Antibody recognition of a helical face of acylphosphatase

This site on an acylphosphatase from Lentisphaerota posed a problem of mixed chemistry. Aromatic and aliphatic side chains on its helices and neighbouring strands lay among charged and polar ones, so a binder had to cover nonpolar surface while accommodating groups that are costly to remove from water.

Target sequence: MKIQYEAYLVKITGRVTGVGFRYCTRDFVGQFSEVRGYVRNVASGEVEVLLQGKKEHLDVILAWLAHGPSYARVDEIKINIIPLSDELGYFKIK

Starting antibody Fv: VH: EVQLQQSGPELEKPGASVKISCMASGYNFTDSAINWVKQSNGKSLEWIGNIYPETGKTRYNQKFKDKATLTVDKSSSTAYMQLKSLTSEDSAVYYCARSFAFRDLQPFLDYWGQGTSVTVSS VL: DIVMTQSPATLSVTPGDRVSLSCRASQSVSILLHWYQQKSHESPRLLIKYASVSVIPSRFSGSGSGSDFTLSINSVEPEDVGVYYCQNSYSSTYTFGSGTKLEIK

Here is the predicted structure of the unmutated complex.
């Protein structure tokens, strides 16, 4: 079986800052030890998530992000496919 | 290569039961849920339910909970759907389809079986 | 259940046309909306996941978020004939639209 890797830059807007969104995201993504990238606040109500890893793991993470943690309200998500990078570390909060 | 191979066509009488099989290959059977979809009149698609082979846990569309029973045999990488108390409304093509699953997250149906035609004579 | 409404029911086109197919959800499904193609005598095949992510690079693209979604074909070819379905995975009961049949004039 050929394993496929992808990378996404995900922009999320809504009530997603100041509500524990980054910490919940790190905790969820951390269940996939090989996923690289980060989650960071960009501005009030804007979060950016960079994901690189196995396609199937990223598909699950995207589904989780679309719902969001219980205290968040996800209003919009934009997914951009980006090139794979050898310079990404393990998933972290920035 | 992921493949879902379904059992052949069925012709049944009203009131009978039928059991359709879906044999999976080319991936780890317990990493994905098997979903079942009914296609009526060659067009209308309805999700029946799914089963997660790791635990045997099932989810059903309420419409089908008293019609369909979903099971798996992990040793043969095969999922089954039994339809009971058949009527002419059950005549359709039935598909199995895979979704990658992690806990309760099962995003989309990435691979489909070839379909099994069920015809219930009136 | 979330009702998925597709329009038009049938779309008759000439090869080379640029076309758009609509899918509307009865409530927000975020980006948990996926598109499938079913050609005659075949199983459905996943084309677009998460509203906009193409599974295979192709003439198909998807857009939308929330309740209003579009599948676009930038130049229709004869092999694109078939029925196109949208499907939500937001709720615990997955639902499909009624389909848009694409045919050549």
């Amino acid at each position: 079986m050929k394993i496929q890797y992808e990378a996404y830059l995900v922009k999320i807007t809504g009530r997603v800052t100041g509500v524990g969104f980054r910490y919940c995201t790190r905790d969820f993504v951390g269940q996939f030890s090989e996923v690289r990238g980060y989650v960071r606040n960009v501005a009030s109500g804007e979060v950016e998530v960079l994901l690189q890893g196995k396609k199937e793991h990223l598909d699950v993470i995207l589904a989780w992000l679309a719902h969001g943690p219980s205290y968040a309200r996800v209003d919009e998500i934009k997914i951009n496919i980006i090139p794979l990078s050898d310079e990404l570390g393990y998933f972290k909060i920035k | 290569e992921v493949q879902l191979q379904q059992s052949g066509p069925e012709l049944e009488k009203p009131g009978a039961s039928v059991k359709i099989s879906c044999m999976a290959s080319g991936y780890n059977f317990t990493d994905s849920a098997i979903n079942w979809v009914k296609q009526s009149n060659g067009k209308s698609l309805e999700w029946i339910g799914n089963i997660y082979p790791e635990t045997g846990k099932t989810r059903y569309n309420q419409k089908f909970k008293d019609k369909a029973t979903l099971t798996v045999d992990k040793s043969s990488s095969t999922a089954y759907m039994q339809l009971k108390s058949l009527t002419s409304e059950d005549s359709a093509v039935y598909y199995c389809a895979r979704s990658f699953a992690f806990r309760d997250l099962q995003p989309f149906l990435d691979y489909w079986g070839q379909g099994t035609s069920v015809t219930v004579s009136s | 259940d979330i009702v998925m409404t597709q329009s038009p029911a049938t779309l008759s086109v000439t090869p080379g046309d640029r076309v758009s197919l609509s899918c509307r959800a009865s409530q927000s499904v975020s980006i948990l909306l996926h598109w499938y193609q079913q050609k005659s005598h075949e199983s459905p095949r996943l084309l677009i996941k998460y509203a906009s992510v193409s599974v295979i690079p192709s003439r198909f693209s998807g857009s939308g978020s929330g309740s209003d979604f579009t599948l676009s074909i930038n130049s229709v070819e004869p092999e694109d004939v078939g029925v196109y379905y949208c499907q939500n995975s937001y709720s615990s009961t997955y639902t499909f639209g009624s389909g848009t049949k694409l045919e050549i004039k």

All structures and binding effects described here were computed, not measured. The prefixes H: and L: mark the antibody's heavy and light chains, each numbered sequentially, and unprefixed residues belong to the target. Each variant was made from the baseline, the best design up to that point.

1. Changing H:phenylalanine 100 to histidine and H:phenylalanine 102 to serine was predicted to be severely damaging. In CDR-H3, H:Phe100 had rested against Glu56 and Val60, and H:Phe102 against Phe28, Gln31, Phe32 and Val60. The variant could not be placed reliably on the target. Loss of nonpolar surface was a plausible cause, although neither substitution could be singled out.

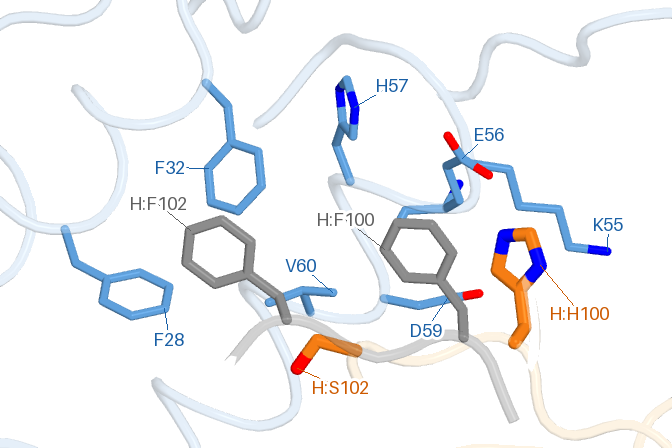
H:phenylalanine 100 to histidine and H:phenylalanine 102 to serine near Phe28, Phe32, Glu56 and Val60, with old side chains gray, new ones orange and target residues blue. Each close-up shows one of several predicted models, with close polar atoms joined by dashes; only those that persist from model to model count as bonds in the text.

2. Changing H:glycine 26 to serine and L:isoleucine 31 to leucine left predicted binding about the same. H:Ser26 only grazed Met1, as the glycine had, and L:Leu31 preserved the packing against Ile77 and Ile79. Small shifts elsewhere brought no net benefit, and the baseline stood.

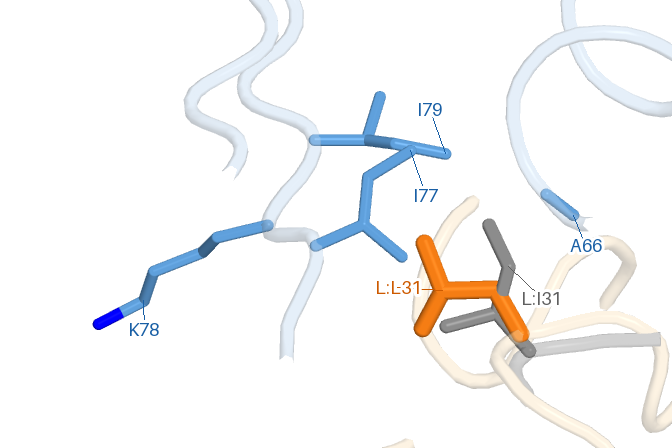
L:isoleucine 31 to leucine beside Ile77 and Ile79.

3. The framework substitution of L:lysine 49 to arginine was predicted to be tolerated, without advantage. Both cations formed salt bridges with Glu6 and Asp59 while lying near the like charge of Lys55. Arginine added a hydrogen bond to Tyr8, but L:Leu32 lost contact with Ala63. The lysine was retained.

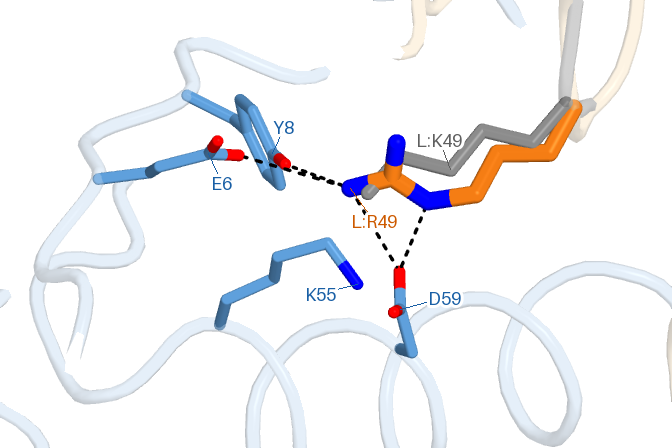
L:lysine 49 to arginine among Glu6, Tyr8, Lys55 and Asp59.

4. Changing L:isoleucine 31 to threonine was roughly neutral by the score and was not adopted. The smaller, more polar side chain held Ile77 but gave up Ile79, which L:Tyr50 now touched, perhaps in compensation.

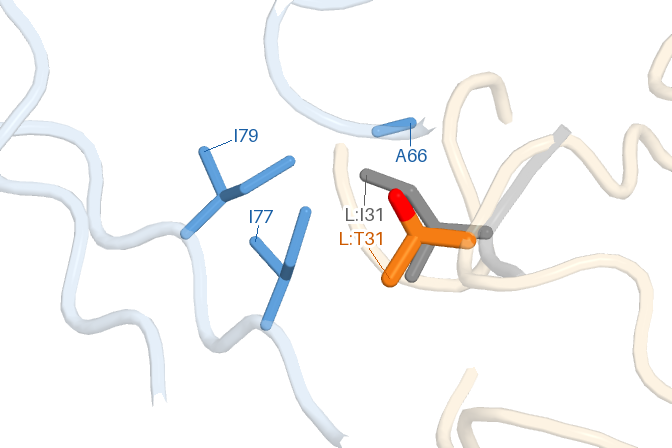
L:isoleucine 31 to threonine near Ala66, Ile77 and Ile79.

5. The variant combining H:phenylalanine 100 to tyrosine with L:valine 53 to isoleucine was predicted to bind more tightly and became the baseline. The ring still lay against Glu56 and Val60, and the CDR-L2 side chain against Tyr8 and Ile79. A hydroxyl might have suited the former's partly polar surroundings, or an extra carbon filled the latter's better, but the unchanged contacts did not decide the matter.

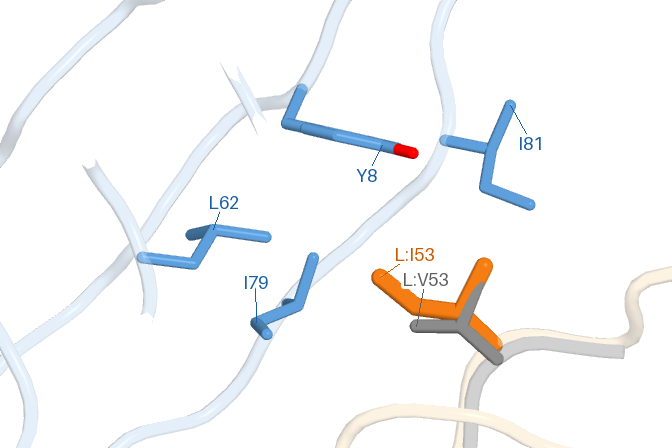
L:valine 53 to isoleucine beside Tyr8, Leu62, Ile79 and Ile81.

6. Changing H:tyrosine 27 to aspartate, in CDR-H1, was favored by the calculation and carried forward. The tyrosine had made no stable contact, whereas the aspartate lay near Glu56, a pairing of like charges that could not explain the gain. The effect may have been indirect: H:Tyr100 now reached His57 and H:Pro107 reached Val60, although L:Ser30 lost its hydrogen bond to the Ala66 backbone.

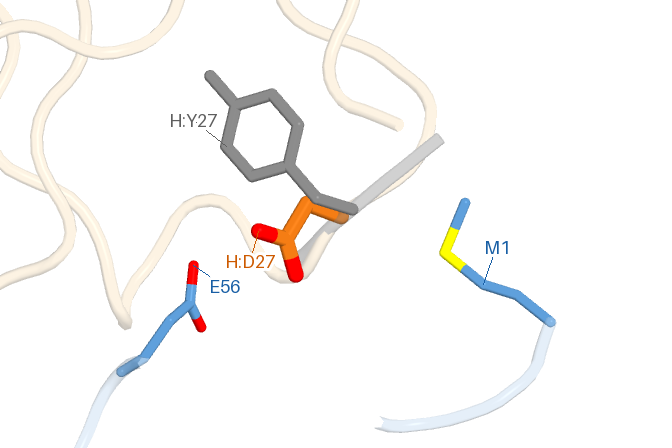
H:tyrosine 27 to aspartate with Met1 and Glu56.

7. Changing L:tyrosine 90 to arginine, in CDR-L3, made little difference to predicted binding. L:Tyr90 had packed against His67 and made a backbone hydrogen bond to it, while arginine merely brushed Ala66 and His67. Those tyrosine contacts therefore seemed dispensable, but the baseline was unchanged.

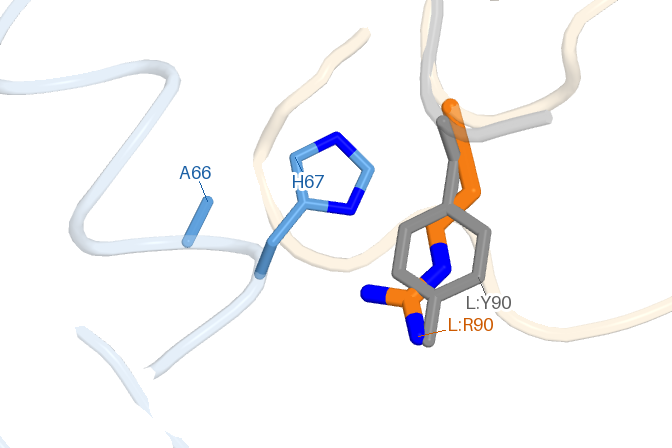
L:tyrosine 90 to arginine beside Ala66 and His67.

8. The combination of H:tyrosine 100 to arginine and H:phenylalanine 102 to isoleucine was strongly disfavored by the calculation. H:Arg100 formed a salt bridge with Glu56, but H:Arg98 lost its own, and the tyrosine's packing against His57 and Val60 disappeared. H:Ile102 touched Phe32, Glu56 and Val60 without reaching Phe28 or Gln31. Together the substitutions apparently sacrificed aromatic packing merely to exchange one salt bridge for another.

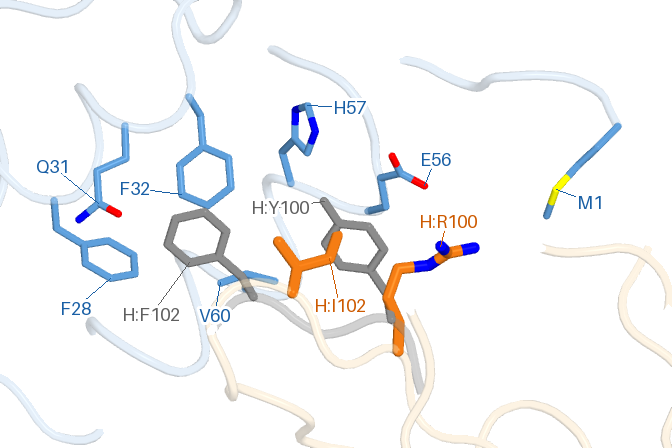
H:tyrosine 100 to arginine and H:phenylalanine 102 to isoleucine near Phe28, Phe32, Glu56 and Val60.

9. With H:phenylalanine 102 changed to histidine alone, the antibody was predicted to bind more weakly. Histidine kept Phe32 and Val60 and hydrogen-bonded to Gln31, but lost Phe28. Elsewhere, H:Pro107 left Val60 and L:Ser30 regained Ala66. The new polar contacts probably did not repay the loss of a hydrophobic ring in this aromatic patch, and the phenylalanine stayed.

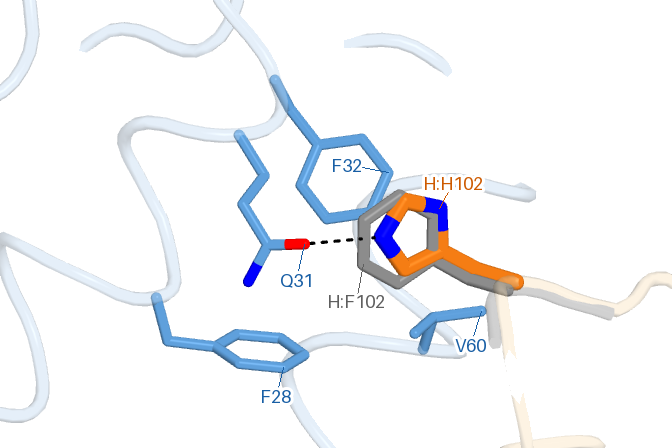
H:phenylalanine 102 to histidine among Phe28, Gln31, Phe32 and Val60.

10. The variant joining H:proline 107 to leucine with L:tyrosine 90 to arginine was superior by the score, and both substitutions entered the baseline. Leucine lay against Asp59 and Val60, as proline had, and arginine again skimmed Ala66 and His67. Since the arginine alone had been neutral, leucine was the likelier source of the gain, perhaps through a closer fit or a freer backbone. The contacts offered no clear explanation, as other CDR-H3 residues lost packing against Phe28, Gln31 and His57.

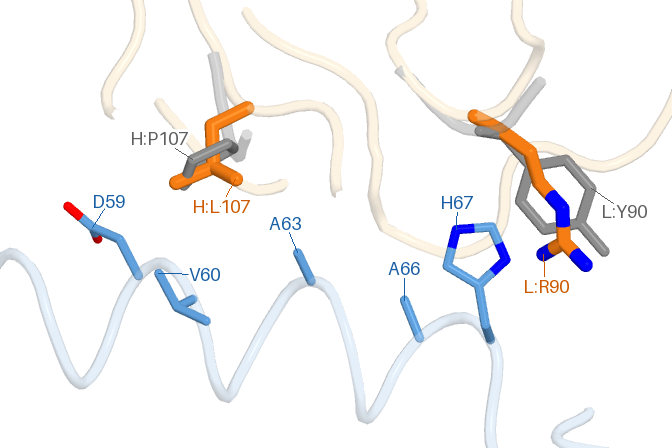
H:proline 107 to leucine and L:tyrosine 90 to arginine with Asp59, Val60, Ala66 and His67.

11. Changing H:arginine 103 to threonine and H:phenylalanine 108 to tryptophan gave a variant predicted to bind far more weakly. Threonine lost the arginine's hydrogen bond to Gln31 and found no lasting partner, while tryptophan lay against Asp59 as phenylalanine had. Either the missing bond or the bulkier ring could have been responsible.

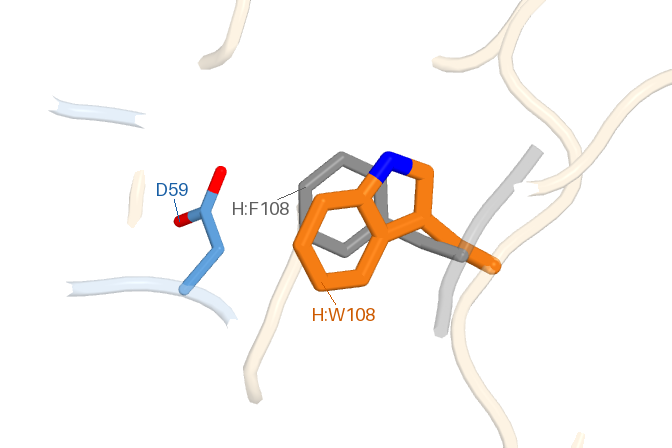
H:phenylalanine 108 to tryptophan beside Asp59.

12. The pairing of H:arginine 103 to tyrosine with H:phenylalanine 108 to tryptophan was greatly inferior by the score. Tyrosine preserved a hydrogen bond to Gln31 and tryptophan still met Asp59, but H:Leu105 lost contact with Trp64. Keeping the hydrogen bond was thus insufficient. Suspicion fell on the tryptophan shared with the preceding variant, although both variants also lacked the arginine's charge.

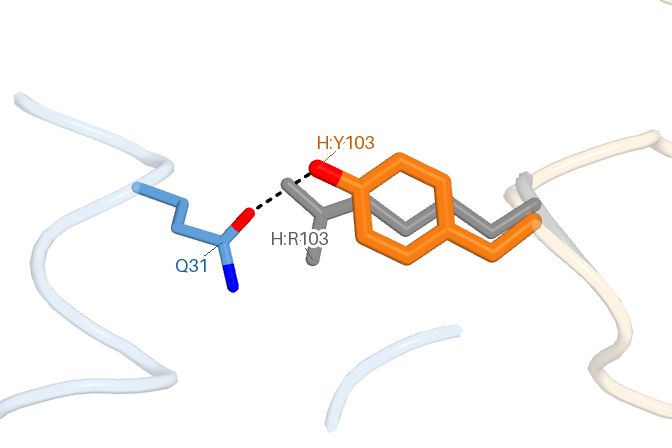
H:arginine 103 to tyrosine beside Gln31.

13. Changing H:phenylalanine 108 to leucine and L:isoleucine 53 to lysine was predicted to be highly damaging. No dependable binding geometry emerged. The substitutions removed the ring that had covered Asp59 and introduced a charge where isoleucine had met Tyr8 and Ile79. Burying lysine there would probably be costly, but the two effects were not separated.

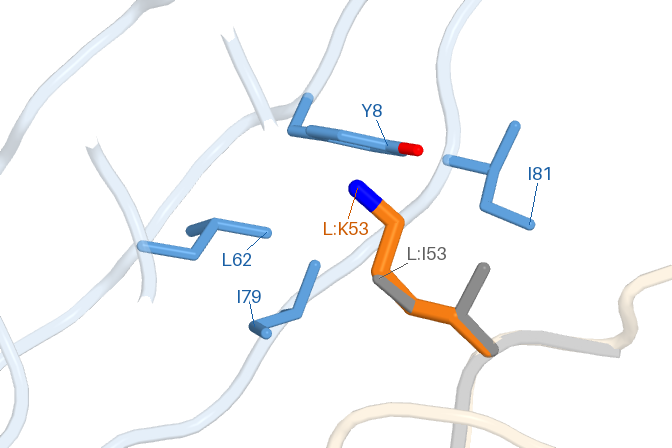
L:isoleucine 53 to lysine, superimposed on the baseline's pose, near Tyr8, Leu62, Ile79 and Ile81.

14. Changing H:phenylalanine 102 to leucine and L:leucine 32 to isoleucine was heavily disfavored by the calculation. H:Leu102 retained Phe32 and Val60 but lost Phe28, and L:Ile32 retained Ala66 but lost Ala63 and His67. New contacts from H:Leu105 to Val60 and L:Ile31 to Ile79 did not compensate. Both replacements were hydrophobic, which suggested that shape mattered at one or both positions.

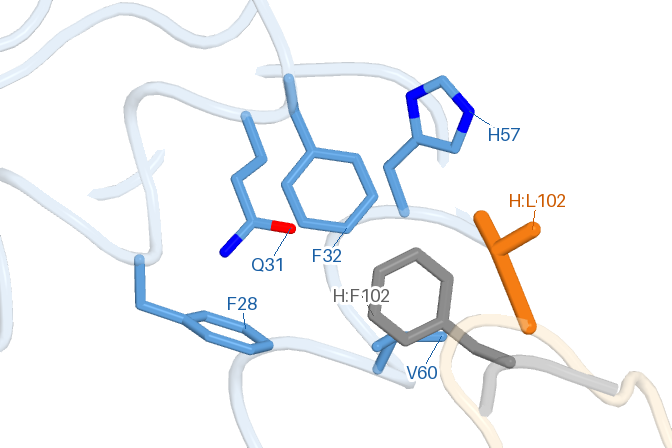
H:phenylalanine 102 to leucine near Phe28, Phe32 and Val60.

15. Returning H:tyrosine 100 to phenylalanine was predicted to be tolerated, with no gain, so tyrosine remained. Either ring packed against Glu56 and Val60, although in this variant H:Asp31 approached Glu56 and H:Leu105 left Trp64. The hydroxyl appeared unnecessary here, hinting that L:Ile53 had supplied the benefit in variant 5.

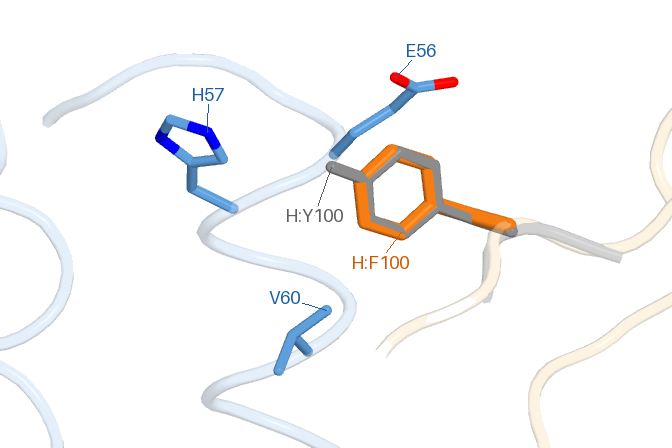
H:tyrosine 100 to phenylalanine beside Glu56, His57 and Val60.

16. Returning H:aspartate 27 to tyrosine and L:arginine 90 to tyrosine gave a variant about equal by the score, and the baseline stood. H:Asp27 by now had no stable contact, and H:Tyr27 only grazed Met1. L:Tyr90 recovered its packing against His67, and L:Ser30 its hydrogen bond to the Ala66 backbone. The aspartate's earlier advantage may have depended on its context or been masked by the second substitution.

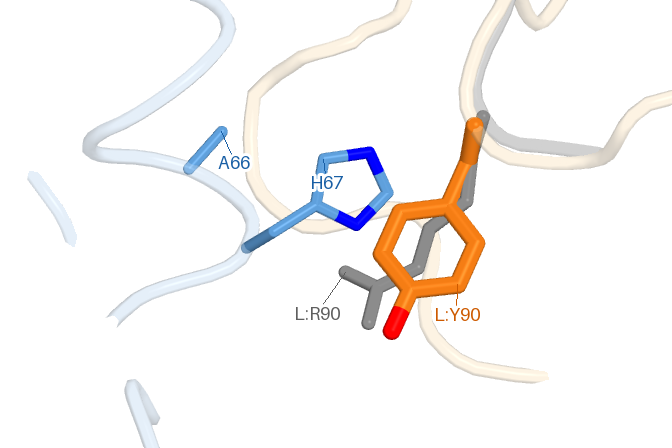
L:arginine 90 to tyrosine beside Ala66 and His67.

The best design overall was variant 10, which was predicted to bind far more tightly than the starting antibody, with a confidently modelled interface. It carried H:Asp27, H:Tyr100, H:Leu107, L:Ile53 and L:Arg90.

Final sequence: VH: EVQLQQSGPELEKPGASVKISCMASGDNFTDSAINWVKQSNGKSLEWIGNIYPETGKTRYNQKFKDKATLTVDKSSSTAYMQLKSLTSEDSAVYYCARSYAFRDLQLFLDYWGQGTSVTVSS VL: DIVMTQSPATLSVTPGDRVSLSCRASQSVSILLHWYQQKSHESPRLLIKYASISVIPSRFSGSGSGSDFTLSINSVEPEDVGVYYCQNSRSSTYTFGSGTKLEIK

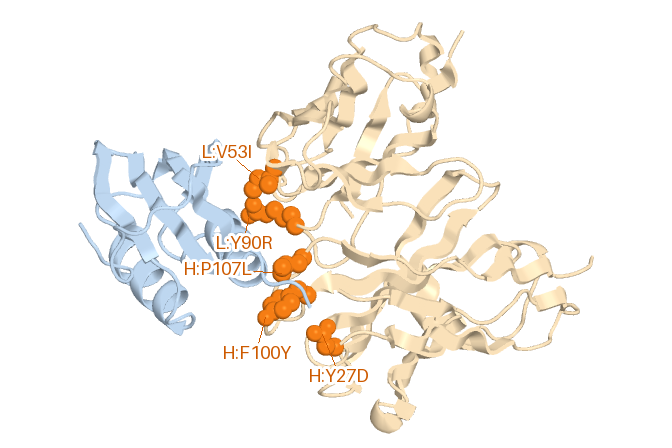
The whole final complex, with the target pale blue, the binder pale orange and side chains that differ from the start as orange spheres.

The predictions favored a largely nonpolar CDR-H3 laid across the target's helices. The clearest preference was for H:Phe102 against Phe28, Phe32 and Val60. Around it, the favored designs had phenylalanine or tyrosine at H:100, H:Leu105 against Trp64 and, in the best, H:Leu107 over Asp59 and Val60. The light chain contributed L:Ile53 against Tyr8 and Ile79, while a cation at L:49 and a hydrogen bond from L:Tyr50 engaged the charge and backbone of Asp59. H:Arg103, H:Phe108 and L:Leu32 appeared worth preserving, though only paired substitutions tested them, whereas L:31 and L:90 accepted the alternatives tried. The calculations disfavored variants with polar or aliphatic residues at H:102, a resized side chain at H:108, or a positive charge at H:100 or L:53, and an added hydrogen bond or salt bridge did not by itself ensure tighter predicted binding.